# A helical minibinder against a bacterial cytochrome

The surface this binder covers has two parts. One is a stretch of strands and loops rich in aspartate and glutamate, with a few aromatic rings among them. The other is a neighboring helical patch of mixed polar and nonpolar side chains. Both belong to the monoheme c-type cytochrome of molybdopterin-containing oxidoreductase II (DMSO/TMAO/BSO reductase family) from Malaciobacter marinus.

Target sequence: MRLLIITAIVFFSSSLFAQNKFLTKQANLLNKNNDKIAIITKGTKVKILEKYKDKSLVQIKGWSYEDEPNDEIFFKYGVTVTLATRNENSPKRKIYQTKEDDYEEIWIENSIQGFIMNKDLTNNFKSIWNDESAFASQRCSGCHEIPAPSSHFAGEFPSLINSMAEQAGLSPKEEKTLVNYFQKKNIYGKK

The binder has 64 residues and lays two helices across this surface.

Starting binder: MSDDERDRERLRAIKARRRAIRDGYQALEARGEATDEVREVFKDLAYDVRREREDVLARLRRRQ

Backbone model:
Amino acid sequence: MRLLIITAIVFFSSSLFAQNKFLTKQANLLNKNNDKIAIITKGTKVKILEKYKDKSLVQIKGWSYEDEPNDEIFFKYGVTVTLATRNENSPKRKIYQTKEDDYEEIWIENSIQGFIMNKDLTNNFKSIWNDESAFASQRCSGCHEIPAPSSHFAGEFPSLINSMAEQAGLSPKEEKTLVNYFQKKNIYGKK
Amino acid sequence: MSDDERDRERLRAIKARRRAIRDGYQALEARGEATDEVREVFKDLAYDVRREREDVLARLRRRQ
């Protein structure tokens, strides 16, 4: 009984140190020389590999089109929700597997690692969306055509929100902000 | 021609357009001309193509 309790504590402790966290805002992913290697979107879930005083080494793992020109990393195979976008300073992609979908597109599973400031990471996914929620409520109460985040496939929200954006006079930046909000709530906001 | 055949032809055209965008970007990158401004233009092009693809896929799913 005592050995099982010690073993259980060790397993739980290991899980806590390998936690996932969420970006509180769009941020640059940095290498050890502080060079920018990618942009990570607001609300993206990242795996904490190591925690330091002011920053954490994190991993973003997802799927990309094999021939994507700007090297986006998407949430899942067939689910084009952008988690990160690599730049020219990014290390060579580490490919875990390759899949062809039913429509002749080739997908690769890959990851990127780098540093994010601890102040830009949170355990509380729901708390980061107050501004977007207020903005959506203000604009949706006038238009009322935006469906709930759970009501559609995540990849459909760009077109759904684009249709409303013309009527509501949303800027391109406001439109992309709402798309990111709805897509992140769709993929991470169970219930 | 059926709606499914038309949509599958559109998917092939979308794939061809994405390859053209990739080739154009790679040419600029090879010349050292992939500036932040160039990257934003190509991100917008890729985003628009991806949106069009998702619309076609949504139509195909609804008919399944």

All structures and binding effects described here are computed, not measured. Each mutant is compared with the parent sequence, meaning the best design up to that point.

## R51M

R51M is predicted to weaken binding sharply. The binder's Arg51, in helix 2, rests against Pro158, Ser159 and Asn162 of the target's helical patch, while the mutant has no reliable placement on the target. Methionine keeps a long, flexible chain, so the likely loss is arginine's charged, hydrogen-bonding tip.

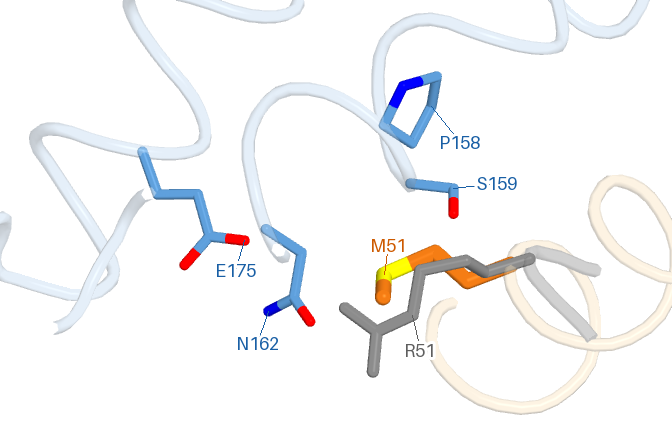
R51M beside target Pro158, Ser159, Asn162 and Glu175, with the old side chain gray, the new one orange and target residues blue. Dashes in these pictures mark polar contacts in a single prediction; the discussion ignores those that don't recur across predictions.

## D44N + Y47W + V49L

Predicted affinity falls steeply. In helix 2 of the parent, Asp44 forms a salt bridge with target Lys176, Tyr47 grazes target Pro158 and Val179, and Val49 makes no lasting contact. The mutant's binding mode is uncertain. Removing the charge or enlarging the ring could be responsible, but the three mutations cannot be separated.

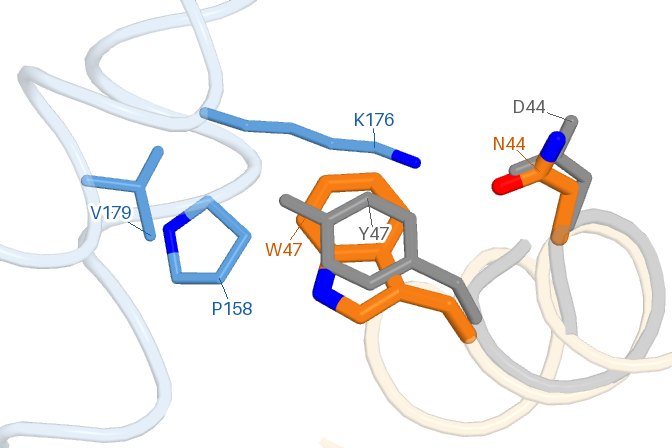
Y47W and D44N laid onto the parent's pose, near target Pro158, Lys176 and Val179.

## K15M + R51S + E54D

This mutant is expected to be a much weaker binder. Lys15, in helix 1, originally hydrogen-bonds to the backbone of target Glu104, and Glu54, in helix 2, to target Thr80. Methionine cannot supply the first bond, aspartate may be too short for the second, and Arg51 is gone too. No dependable complex emerges to show which matters most.

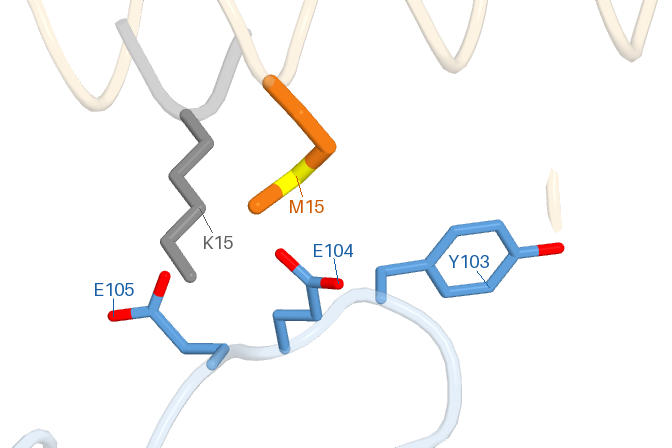
K15M with target Tyr103, Glu104 and Glu105.

## E54R

With E54R alone, the modelled interaction gets far weaker. Besides bonding to target Thr80, the binder's Glu54 lies against target Gly155. Arginine is longer and oppositely charged, and may not fit this spot, though the mutant's position is too uncertain to confirm that.

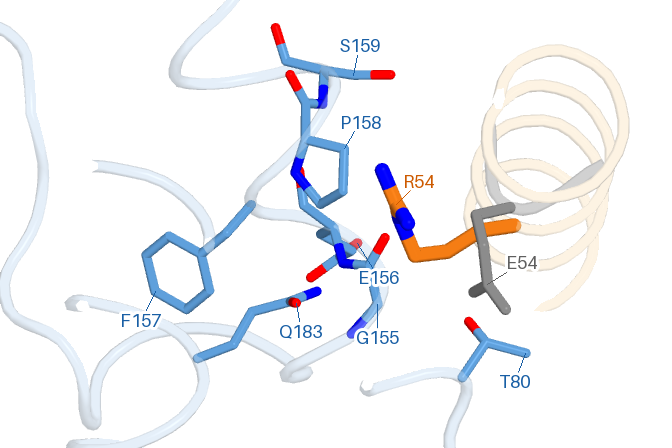
E54R laid onto the parent's pose, among target Thr80, Gly155, Glu156, Phe157, Pro158, Ser159 and Gln183.

## R22S + K43E + Q64A

Predicted binding is much stronger, and this mutant becomes the parent sequence. In helix 1, Arg22 gives up a salt bridge with target Asp67, and the small serine sits against target Glu68 and Pro69. The binder's Lys15 now pairs with Asp67, and its Arg18 reaches Pro69.

In helix 2, Lys43 touches target Asn70, whereas Glu43 has no regular partner. Residue 64, at the binder's tail, stays clear either way. A smaller residue 22 may let helix 1 settle better against the loop, but no mutation is tested alone.

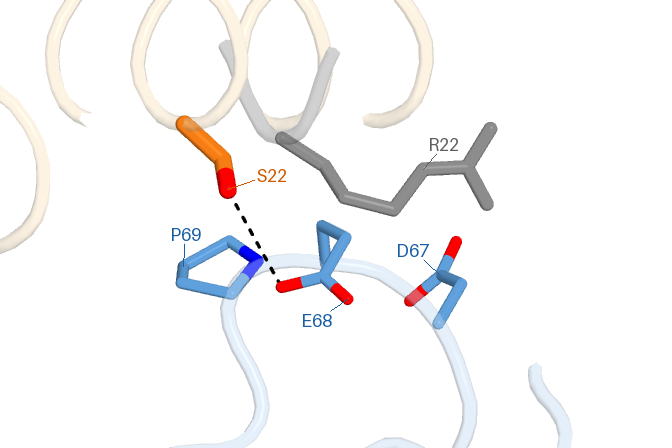
R22S next to target Asp67, Glu68 and Pro69.

## R50K

R50K leaves predicted affinity about the same, so the parent stays. Like arginine, this helix 2 lysine pairs with target Glu72 and lies against Phe74 and Thr80. It adds a hydrogen bond to target Thr82, while some helix 1 contacts with the loop drop away. Either long, positive side chain seems adequate.

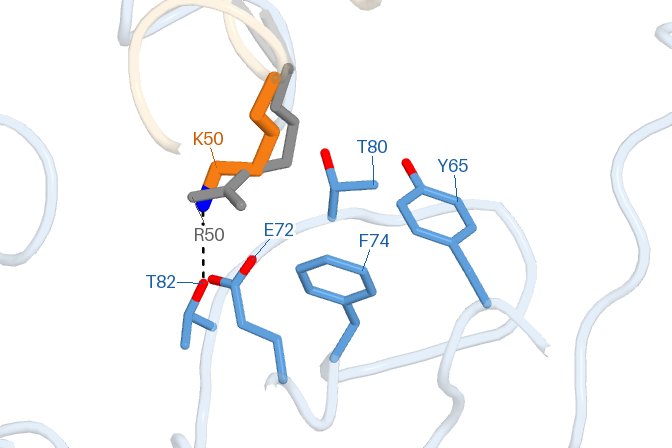
R50K among target Tyr65, Glu72, Phe74, Thr80 and Thr82.

## E40Q

The modelled interaction is essentially unchanged, and the mutation is not kept. Neither glutamate nor glutamine at this helix 2 position holds on to the target. The bridge from binder Lys15 to target Asp67 disappears, apparently at little cost.

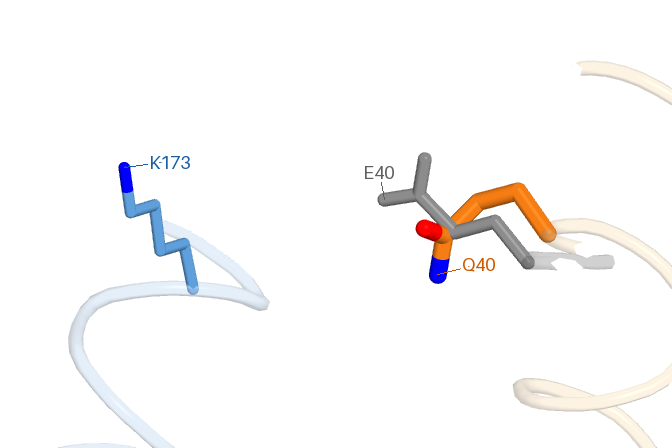
E40Q and target Lys173.

## R18K

Predicted affinity falls with R18K. The binder's Arg18, in helix 1, bridges to both Asp67 and Glu105 of the target. Lysine keeps Glu105 and the contacts with Tyr65 and Pro69, but loses Asp67. Arginine's broad guanidinium group probably spans the acids better than a compact amine can.

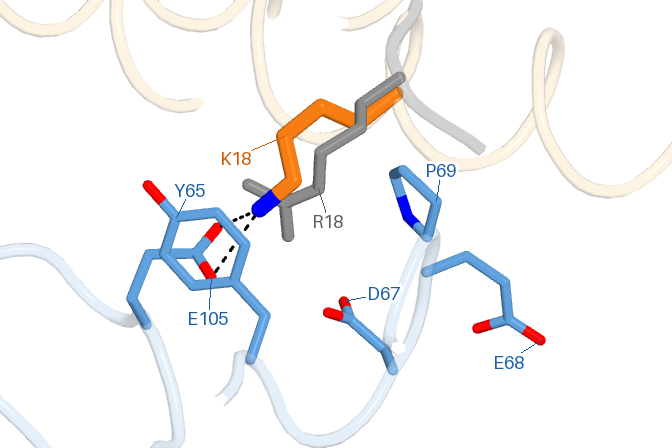
R18K with target Tyr65, Asp67, Glu68, Pro69 and Glu105.

## R18W + E54I + R61W

Together these are predicted to weaken binding greatly. Hydrophobic side chains replace the binder's Arg18, Glu54 and Arg61, the last of which lies on target Phe153 and pairs with Glu156 from late in helix 2. The mutant finds no convincing binding mode. Added bulk plausibly cannot make up for the missing salt bridges and hydrogen bond.

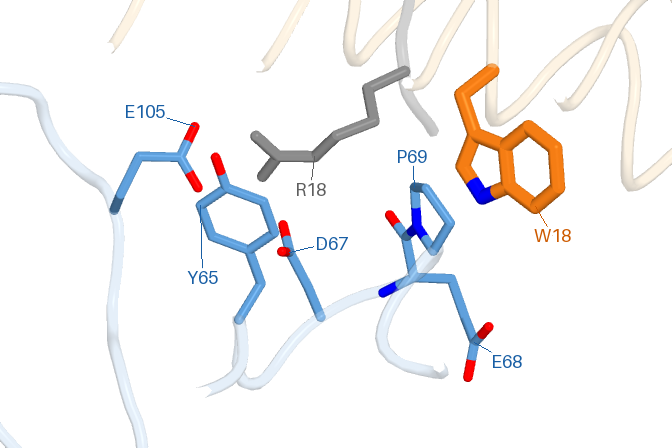
R18W with target Tyr65, Asp67, Glu68, Pro69 and Glu105.

## K15R + S22I + D44S

The modelled interaction gets much weaker. In the parent, Lys15 engages target Asp67 and the Glu104 backbone, Ser22 sits against the target loop, and Asp44 pairs with target Lys176. The mutant cannot be placed with confidence. Isoleucine may crowd the loop, and serine gives up the charge at 44, but neither can be singled out.

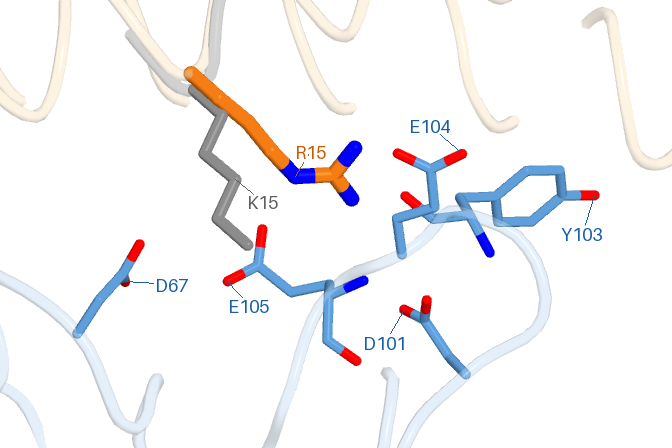
K15R laid onto the parent's pose, near target Asp67, Asp101, Tyr103, Glu104 and Glu105.

## Y25K

Y25K is predicted to strengthen binding and joins the parent sequence. Tyr25, in helix 1, bonds to target Glu88 in the starting design but has no stable partner in the current parent. Lysine donates a hydrogen bond to the backbone of target Asn70.

Nearby, binder Arg18 gains a salt bridge with target Glu68 and binder Arg19 meets Asp67, while Arg18 and Ser22 leave Pro69 and Lys15 leaves Asp67. The new bond and extra positive charge likely suit this acidic loop.

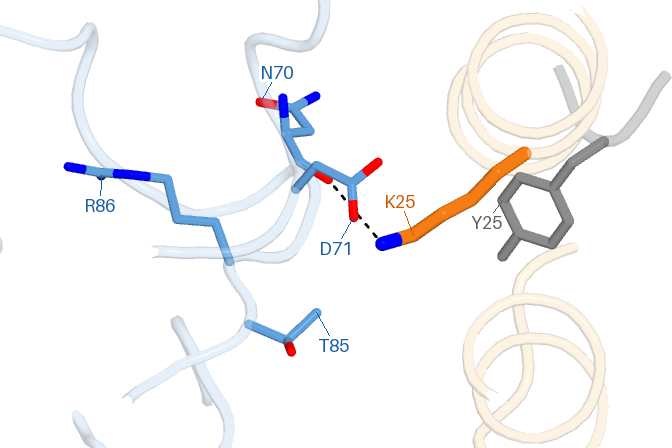
Y25K beside target Asn70, Asp71, Thr85 and Arg86.

## E29D + R51K + L57A

This combination is expected to be a far weaker binder. The parent's Arg51 by now also forms a salt bridge with target Glu175. Lysine keeps target Pro158 and Ser159 but loses Asn162 and Glu175. Ala57, in helix 2, still touches target Tyr103 with less surface than leucine offers, and Asp29, in helix 1, withdraws from target Glu88. Given R51M, losing arginine is a reasonable suspect, though not a proven one.

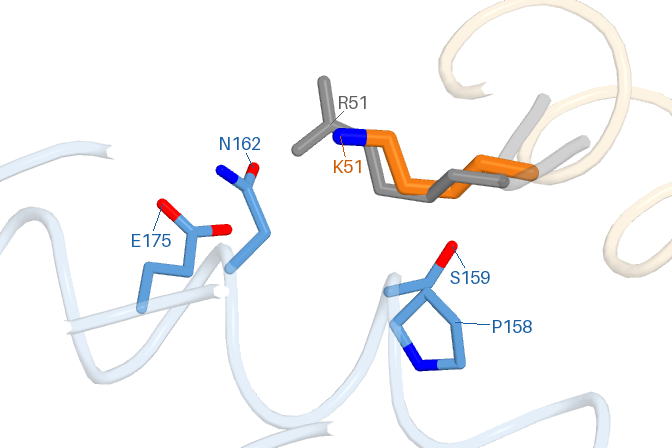
R51K with target Pro158, Ser159, Asn162 and Glu175.

## E29I

Predicted binding holds roughly level, and the parent is retained. The binder's Glu29 sits close to target Glu88, a pairing of like charges. Isoleucine keeps the contact without the charge, so any repulsion here appears minor.

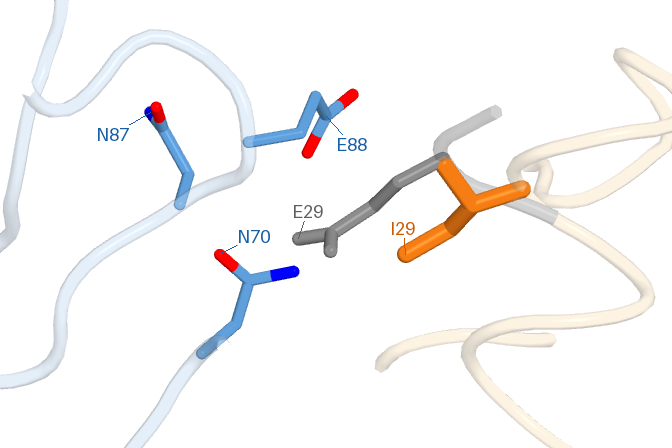
E29I near target Asn70, Asn87 and Glu88.

## Q26L + E29D + R39I

Predicted binding is weaker. Gln26, in helix 1, touches target Pro69, and Arg39, in helix 2, forms a salt bridge with target Glu88. Their hydrophobic replacements both lose touch with the target, while Asp29 leaves a negative charge near Glu88. The binder's Tyr47 also slips off target Pro158. Any of these may contribute.

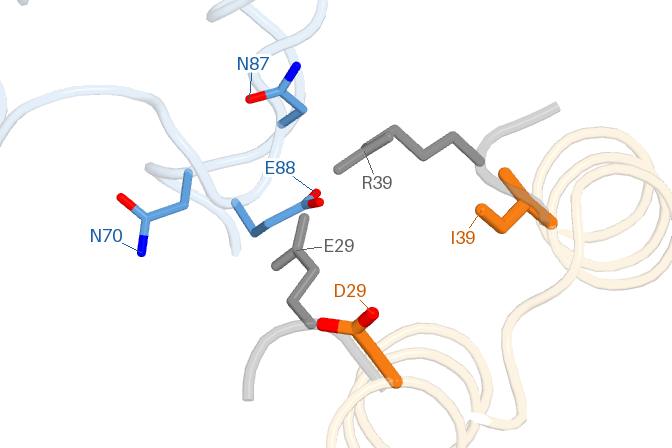
E29D and R39I near target Asn70, Asn87 and Glu88.

## R12T + R18E + E29S

Predicted affinity falls a long way after these helix 1 mutations. Thr12 loses the salt bridge that Arg12 makes with target Glu104, and Ser29 only brushes target Glu88. Glu18 gives up the bridges to target Asp67, Glu68 and Glu105, contacting just Pro69. Since even lysine is a step down at 18, a negative charge among those acids probably accounts for part of the loss.

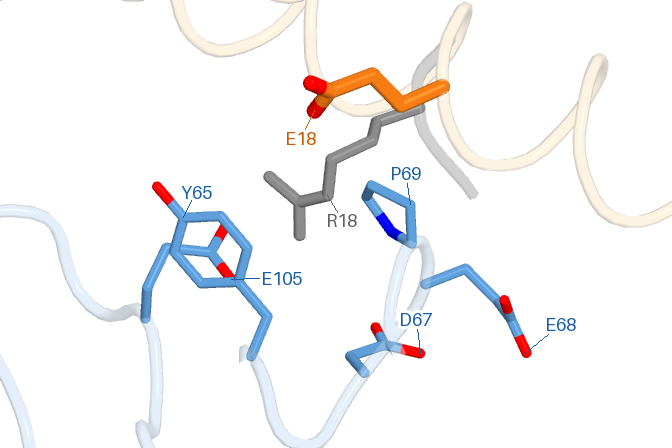
R18E with target Tyr65, Asp67, Glu68, Pro69 and Glu105.

## What this target wants

The best design carries R22S, Y25K, K43E and Q64A. Its interface is modelled with confidence, and it is expected to be a much stronger binder than the starting design.

Final binder: MSDDERDRERLRAIKARRRAISDGKQALEARGEATDEVREVFEDLAYDVRREREDVLARLRRRA

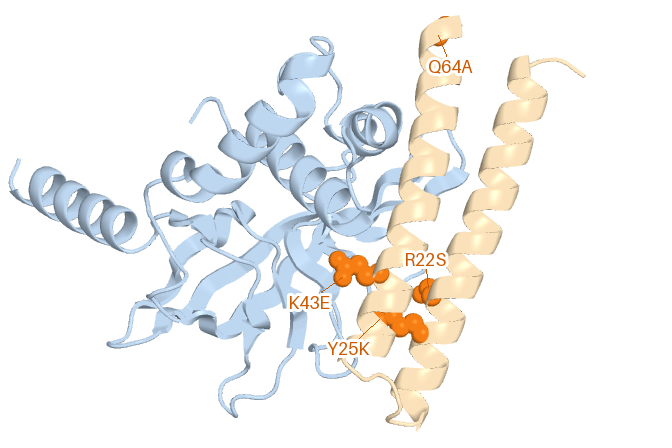
The final complex, with the target pale blue, the binder pale orange and side chains that differ from the start as orange spheres.

On helix 1, the predictions favor positive side chains facing the target's acidic region. Position 18 prefers arginine, which reaches target Asp67, Glu68 and Glu105, and position 25 prefers lysine, which bonds to the Asn70 backbone. Binder Arg12, Lys15 and Arg19 add polar contacts. More positive charge is not always better, since the largest predicted gain comes with serine replacing Arg22, albeit alongside two other mutations.

On helix 2, they favor arginine at 51 against the helical patch and glutamate at 54 beside target Thr80. Position 50 accepts arginine or lysine. The binder's Arg39, Asp44 and Arg61 each meet an opposite charge, and Leu57 rests on target Tyr103. All four look worth keeping, though they are only changed in combination.

Positions 29 and 40 tolerate the neutral replacements tried alone. The predictions argue against reversing the charge at 54, and probably at 18, and against trading well-paired charged residues for hydrophobic ones.